The target is an anti-sigma factor antagonist from Alphaproteobacteria. Its binding site is a mostly helical surface, where methionines, leucines and small serines are bordered by charged side chains.

Target sequence: MEYSLIDENDVKRVAFYGNIKASSRQKILEISKAMATSDKKEWVLDVHEFDYIDSSGLGMLIELHEEASSKGITLTITGAKPMVRRMFDLSKFDRLFKIVE

The starting design is an 86-residue minibinder with three helices: NPKTPEEIEKEKEEYRKDLQEFRPVYEQLIKNLKKYLKDNPDLDEDDRKFNERQLRYVKKLVELIKAGDVDGVEKLNAHVRKHPHQ

A model of the two together, with the target as the first chain:
Amino acid sequence: MEYSLIDENDVKRVAFYGNIKASSRQKILEISKAMATSDKKEWVLDVHEFDYIDSSGLGMLIELHEEASSKGITLTITGAKPMVRRMFDLSKFDRLFKIVE
Amino acid sequence: NPKTPEEIEKEKEEYRKDLQEFRPVYEQLIKNLKKYLKDNPDLDEDDRKFNERQLRYVKKLVELIKAGDVDGVEKLNAHVRKHPHQ
Repeated sequence: MEYSLIDENDVKRVAFYGNIKASSRQKILEISKAMATSDKKEWVLDVHEFDYIDSSGLGMLIELHEEASSKGITLTITGAKPMVRRMFDLSKFDRLFKIVE
Repeated sequence: NPKTPEEIEKEKEEYRKDLQEFRPVYEQLIKNLKKYLKDNPDLDEDDRKFNERQLRYVKKLVELIKAGDVDGVEKLNAHVRKHPHQ
């Protein structure tokens, strides 16, 4: 998995390229570090390239939310394909993230 | 207005069916994570602990799904959301 950080006015967008999985953890930690030094309080996680998400991916997103919450950052997930959206729903991710189309 | 008992039971039954449909996906995640840990014996301690927690989580999740224990699944997931490092 690769990612880009994109500044869109007052929003930081994380564009994911490919699937998040156990081997992605170092890149997720890089995003967490970027949250610690950002002055933007709204971040969008663009997951439109996720074909699936596993428990490691869900766990990493929960850890991102923990970092974001500690910095007063609101996380929005956008672009979830039907299978990925079902995994978010099964895990009740709307209790942590704003999930939009 | 709070949900009626009938609405609560309908939602639980729908959730139980969704979990059963996804059980093979969760079982494959167990296999993939075991392979990842086996193939990467030199993970740093933080990465290793993270992946071991995920393996314990998904094993417990499958156990609860097999038992049809929806309340147990919701309790497990609520714990993970609040305490991702445990």

Binder helix 1 lies against target M83, R86, M87 and L90. Helix 2 crosses target S55, S56, G59 and M60 and pairs charges with R25 and E63. Helix 3 and the tail reach target I62, E66 and the stretch from S91 to L96. All structures and binding changes here are computed, not measured. Each trial starts from the best design so far, the working design, and its edits are kept only if they come out ahead.

Trial 1, V80I, leaves predicted binding unchanged. Valine and isoleucine at this helix 3 position both only graze target I62, so the extra carbon finds little to do.

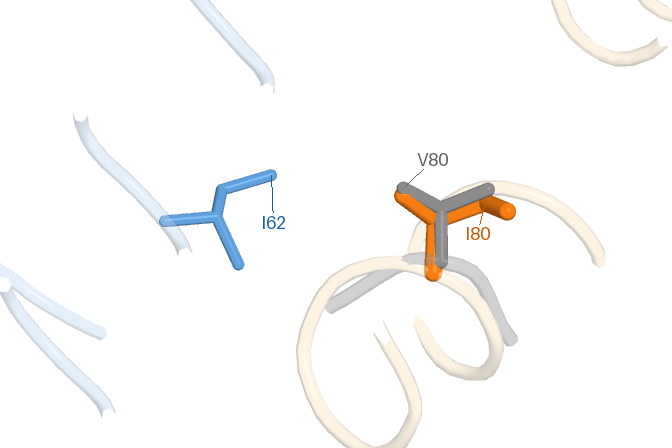
V80I beside target I62, with the old side chain in gray, the new one in orange and target residues in blue. The close-ups each come from a single predicted structure, whose polar contacts are dashed; the text counts only contacts that most of the models share.

Trial 2 is R81M, and predicted affinity increases. The helix 3 arginine hydrogen-bonds to the target's S91 backbone and touches L96, but sits near the positive R95. Methionine gives up that bond and nestles against target K92, F93 and L96, while binder V58 gains contact with target S55. Less repulsion and more nonpolar contact probably explain the gain. M81 is kept.

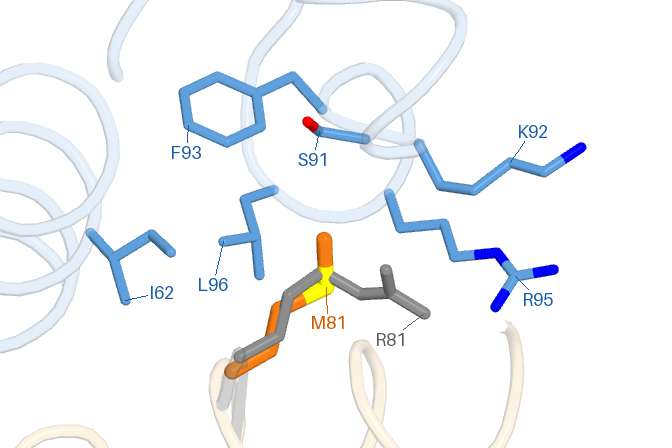
R81M among target S91, K92, F93, R95 and L96.

In trial 3, R48K/V58L outperforms the working design in silico. Both sit in helix 2. Position 48 has no steady partner on the target either way, while position 58 keeps its contact with target S55. Leucine may fill that space better, but neither edit is tested alone. Both are carried forward.

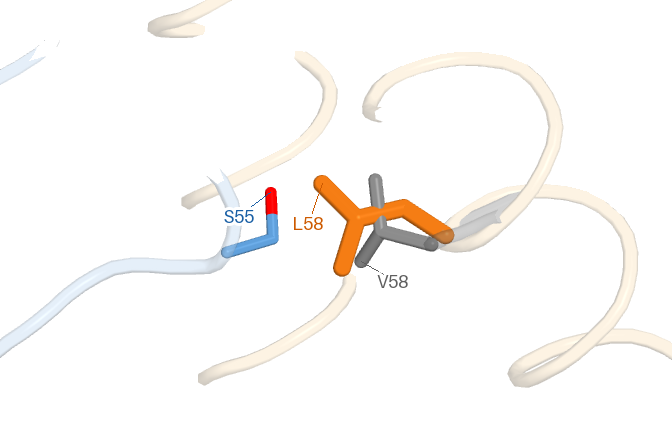
V58L next to target S55.

Trial 4, the reversion M81R, comes out behind in the prediction. Arginine recovers its bond to the target's S91 backbone, but loses K92 and F93 and again approaches R95. This supports the idea that the hydrogen bond does not pay for the misplaced charge and lost packing.

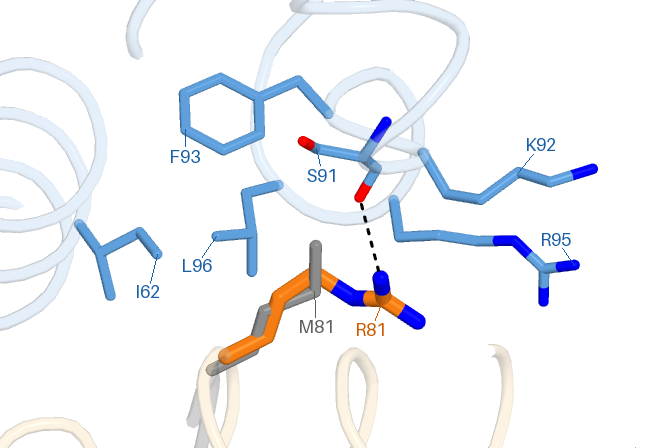
M81R with target S91, K92, F93, R95 and L96.

With P84I in trial 5, predicted affinity decreases sharply. The tail proline rests on target I62, whereas isoleucine meets H65, E66 and L96. Its binder neighbor H85 also loses its hold on target E63 and E66. Proline restricts the backbone, so it may be what keeps the tail in position.

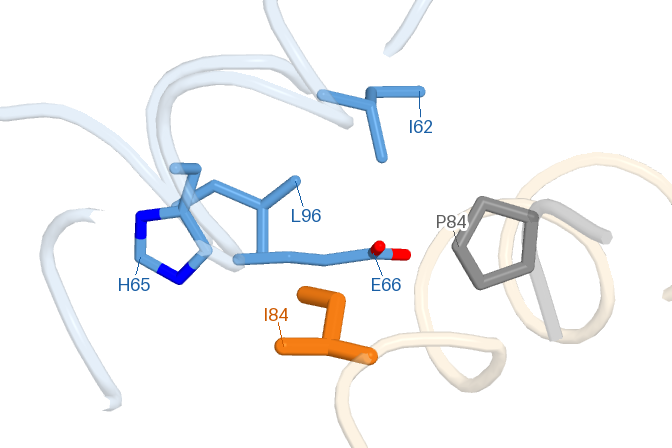
P84I near target I62, H65, E66 and L96, with the old binder overlaid on the new pose.

Trial 6, Y15Q/F22V, underperforms badly in silico. In helix 1, Y15 hydrogen-bonds to the target's L90 backbone and leans on L90 and K92, while F22 covers target M83, R86, M87 and L90. Glutamine retains only L90, valine only M83, and the binder shifts. Losing aromatic cover over this largely hydrophobic patch is the likely cost, though the two edits cannot be separated.

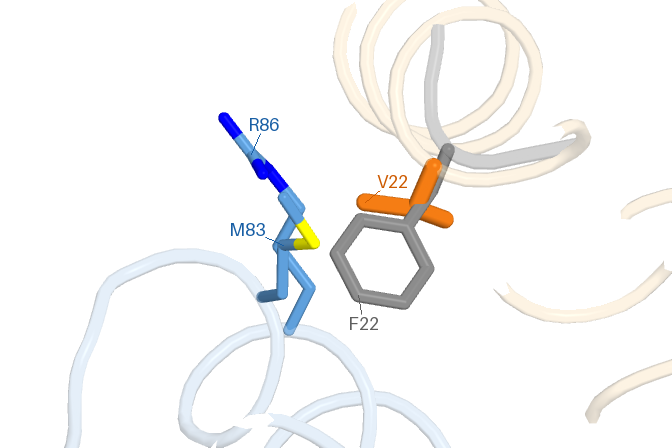
F22V by target M83 and R86, with the old binder overlaid on the new pose.

Trial 7 makes Q54N, and predicted binding is greatly reduced. The helix 2 glutamine touches target S55. The shorter asparagine keeps that contact and adds a hydrogen bond to target S56, so the contacts do not explain the loss.

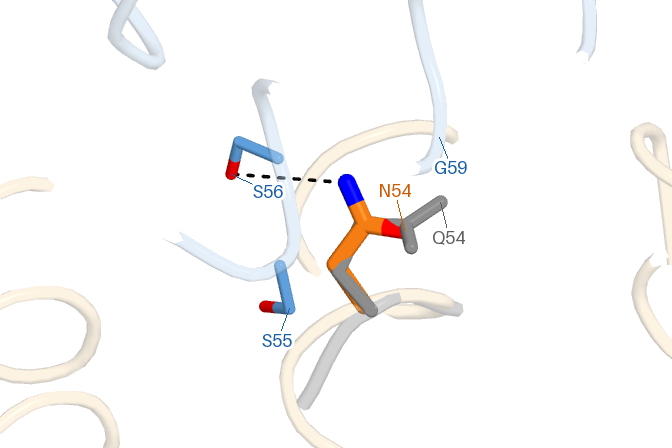
Q54N alongside target S55, S56 and G59.

V25S, trial 8, comes out level in the prediction. Neither side chain at this helix 1 position steadily engages the target, which fits its tolerance of the swap. V25 stays.

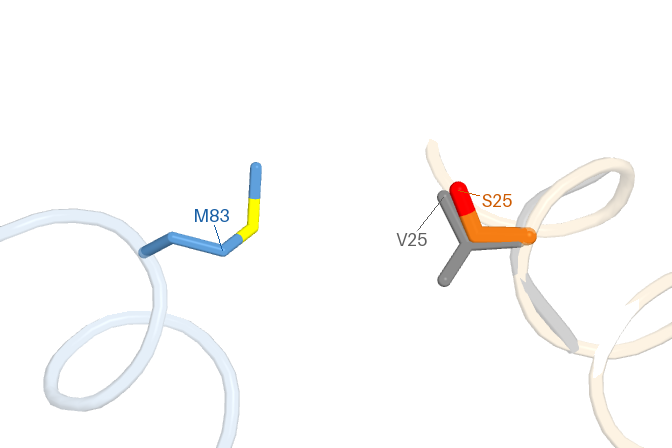
V25S and target M83.

In trial 9, Q54E/M81W falls far behind in the prediction. Glutamate hydrogen-bonds to target S55 but brings a negative charge up to target D54. Tryptophan keeps target F93 and trades K92 and L96 for the target's L58, I62 and S91. The pose shifts, and binder Y26, L29 and Y36 lose contacts. Charge repulsion, excess bulk or both could be responsible.

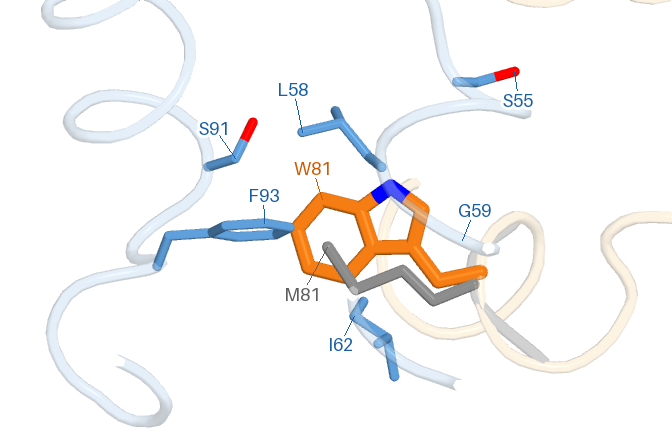
M81W among target L58, I62, S91 and F93, with the old binder overlaid on the new pose.

Trial 10, Y15R/E21K, causes a large decrease in predicted affinity. The tyrosine's contacts with target L90 and K92 disappear, as does the salt bridge from binder E21 to target R86. The binder docks differently, with R15 meeting target E66 and S69, so its new salt bridge belongs to another arrangement altogether. Added positive charges plausibly suit the original, basic neighborhood poorly.

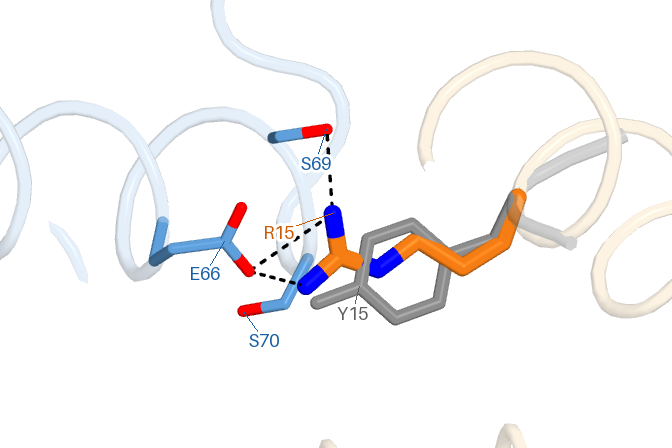
Y15R near target E66, S69 and S70, with the old binder overlaid on the new pose.

Trial 11 is M81I, which strongly underperforms in silico. Isoleucine holds on to target L96 but loses K92 and F93. Hydrophobicity alone appears insufficient here: methionine's long, flexible chain seems to reach surfaces that a shorter, branched one cannot.

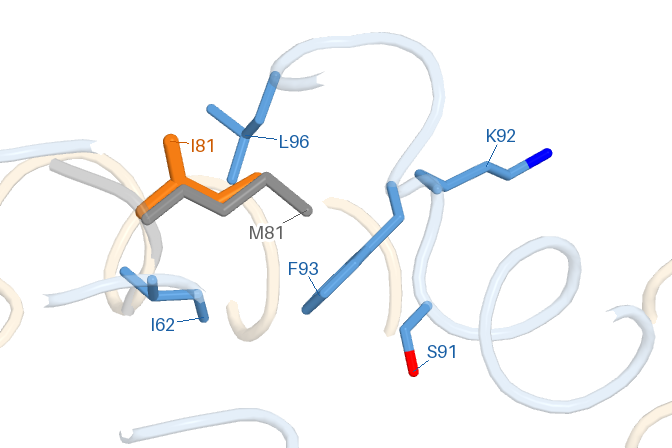
M81I facing target K92, F93 and L96.

With Y26I in trial 12, predicted binding is much reduced. The helix 1 tyrosine lies against target M87, while isoleucine makes no lasting contact. It is probably too short to span the gap.

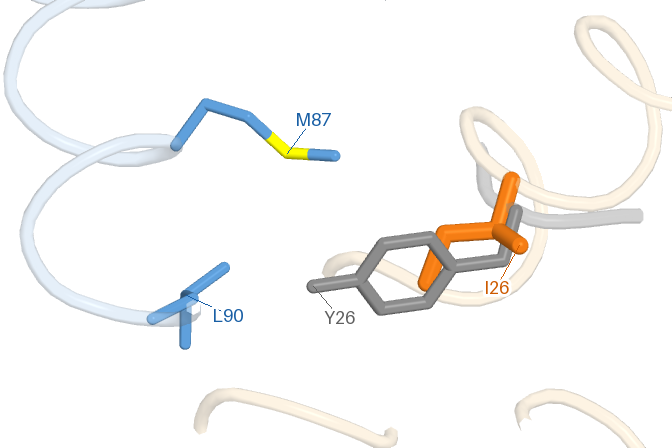
Y26I opposite target M87 and L90.

Trial 13, D18E/H85G, comes out far behind in the prediction. In helix 1, the longer glutamate turns a marginal contact with target R86 into a salt bridge. In the tail, glycine loses histidine's contact with target E63 and its hydrogen bond to E66. Whatever the new bridge contributes, it does not rescue the pair.

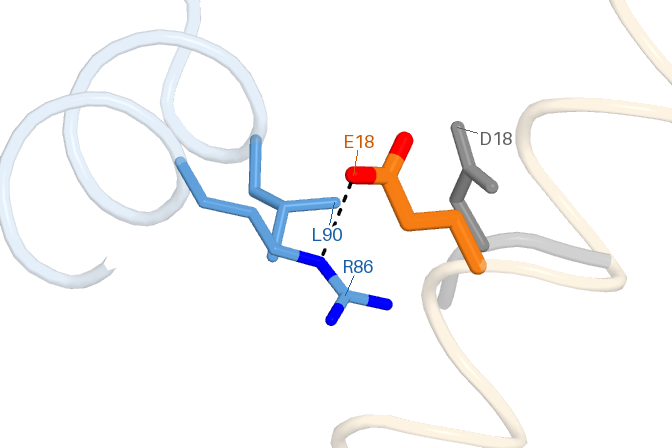
D18E beside target R86 and L90.

Trial 14 takes H85G alone, and predicted affinity decreases. The same histidine contacts vanish, although binder P84 again picks up target E66. Histidine therefore seems to help fasten the tail. The loss is smaller than in trial 13, which suggests that D18E adds a cost in that pairing despite its salt bridge.

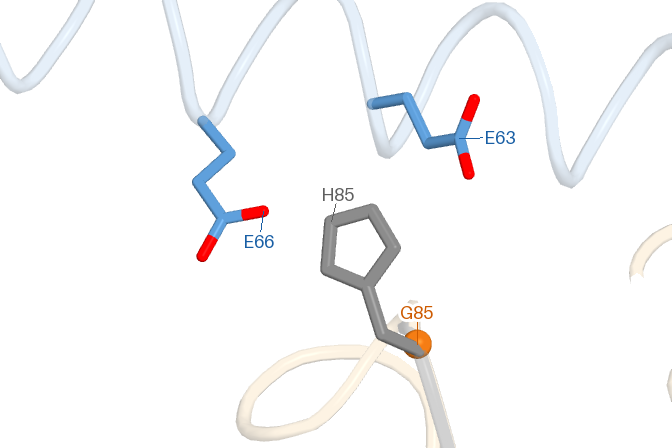
H85G with target E63 and E66.

In trial 15, L29Q improves predicted binding. The helix 1 leucine sits against target D54, a charged partner for a nonpolar side chain. Glutamine preserves that contact and hydrogen-bonds to the target's S55 backbone, and binder D18 regains its salt bridge with target R86. A neutral amide is probably a better match for this polar spot. Q29 joins the working design.

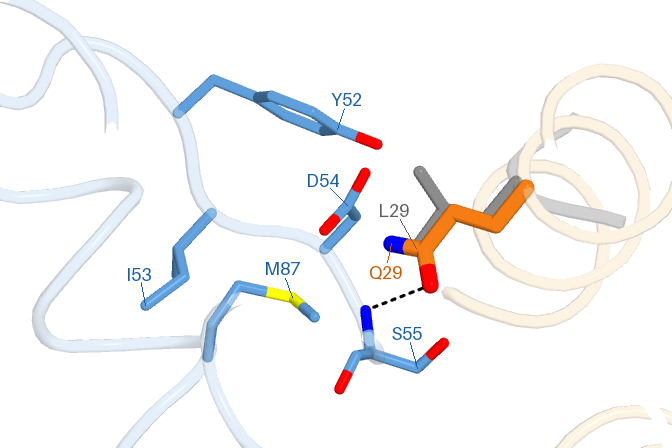
L29Q by target I53, D54 and S55.

Trial 16, E21A/Y26R, leaves predicted affinity about the same. Alanine drops the salt bridge to target R86. Arginine replaces a tyrosine that now only skims target M87 and L90, and hydrogen-bonds to S91. Binder Q29 also moves its backbone bond from target S55 to I53. Gains and losses may cancel, or both may be small. Neither edit is kept.

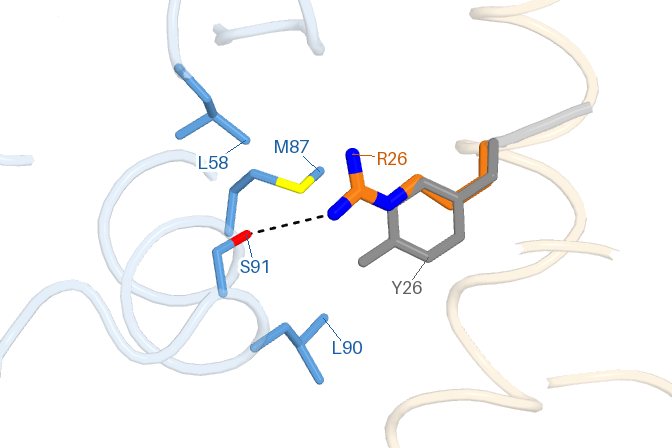
Y26R among target M87, L90 and S91.

Trial 17, L33F, underperforms in silico. The helix 1 leucine just brushes target S56, while phenylalanine presses against it, and binder Q54 now touches it too. Crowding around this small polar residue is possible, but the contacts show no clear cause.

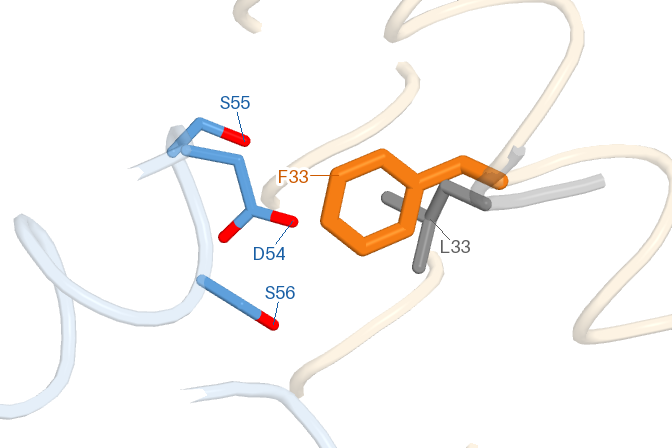
L33F near target D54, S55 and S56.

With D47W/F50T in trial 18, predicted binding is severely reduced. In helix 2, F50 spreads over target R25, S56, G59, M60 and E63, and threonine holds none of them. Tryptophan touches target A22 and R25 but cannot replace the aspartate's salt bridge to R25. Binder D46 and R53 also lose their bridges to target R25 and E63, respectively. Ring packing and charge pairing go together, so neither edit can take the blame alone.

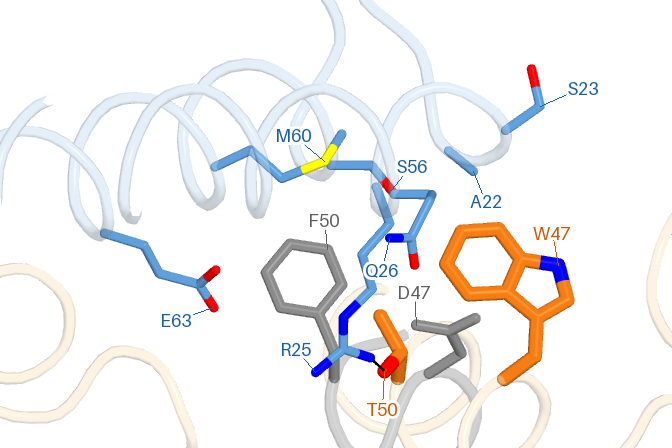
D47W/F50T with target A22, R25, S56, M60 and E63.

The best design overall is the one from trial 15. It carries L29Q/R48K/V58L/R81M and comes out far ahead of the start in the prediction.

Final sequence: NPKTPEEIEKEKEEYRKDLQEFRPVYEQQIKNLKKYLKDNPDLDEDDKKFNERQLRYLKKLVELIKAGDVDGVEKLNAHVMKHPHQ

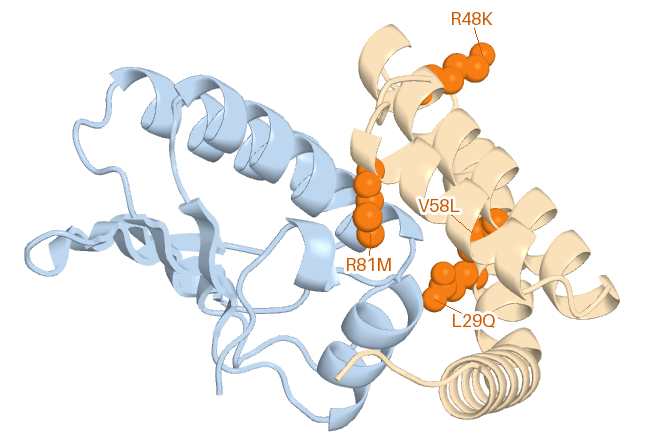
The final complex, with the target in pale blue, the binder in pale orange and side chains that differ from the start as orange spheres.

For this target, the predictions favor aromatic binder residues at 15 and 22 over the patch around target L90, and at 50 over target G59 and M60, although that evidence comes from paired edits. Binder position 81 does best with a slender, flexible hydrophobe such as methionine against target F93 and L96. Beside target D54 and S55, the predictions favor glutamine at binder 29 and 54, with leucine at 58 a plausible help. Binder 26 seems to need a long side chain, and the tail does best keeping P84 and H85. Acidic binder residues at 18, 21, 46 and 47 complement target R86 and R25, though E21 is dispensable when Y26R accompanies its loss.

The predictions argue against placing like charges near target R95, R86 or D54, trimming the aromatic anchors, and adding a ring at binder 33. An extra hydrogen bond or salt bridge is not enough reason to keep an edit, since several designs gain one and still lose predicted affinity.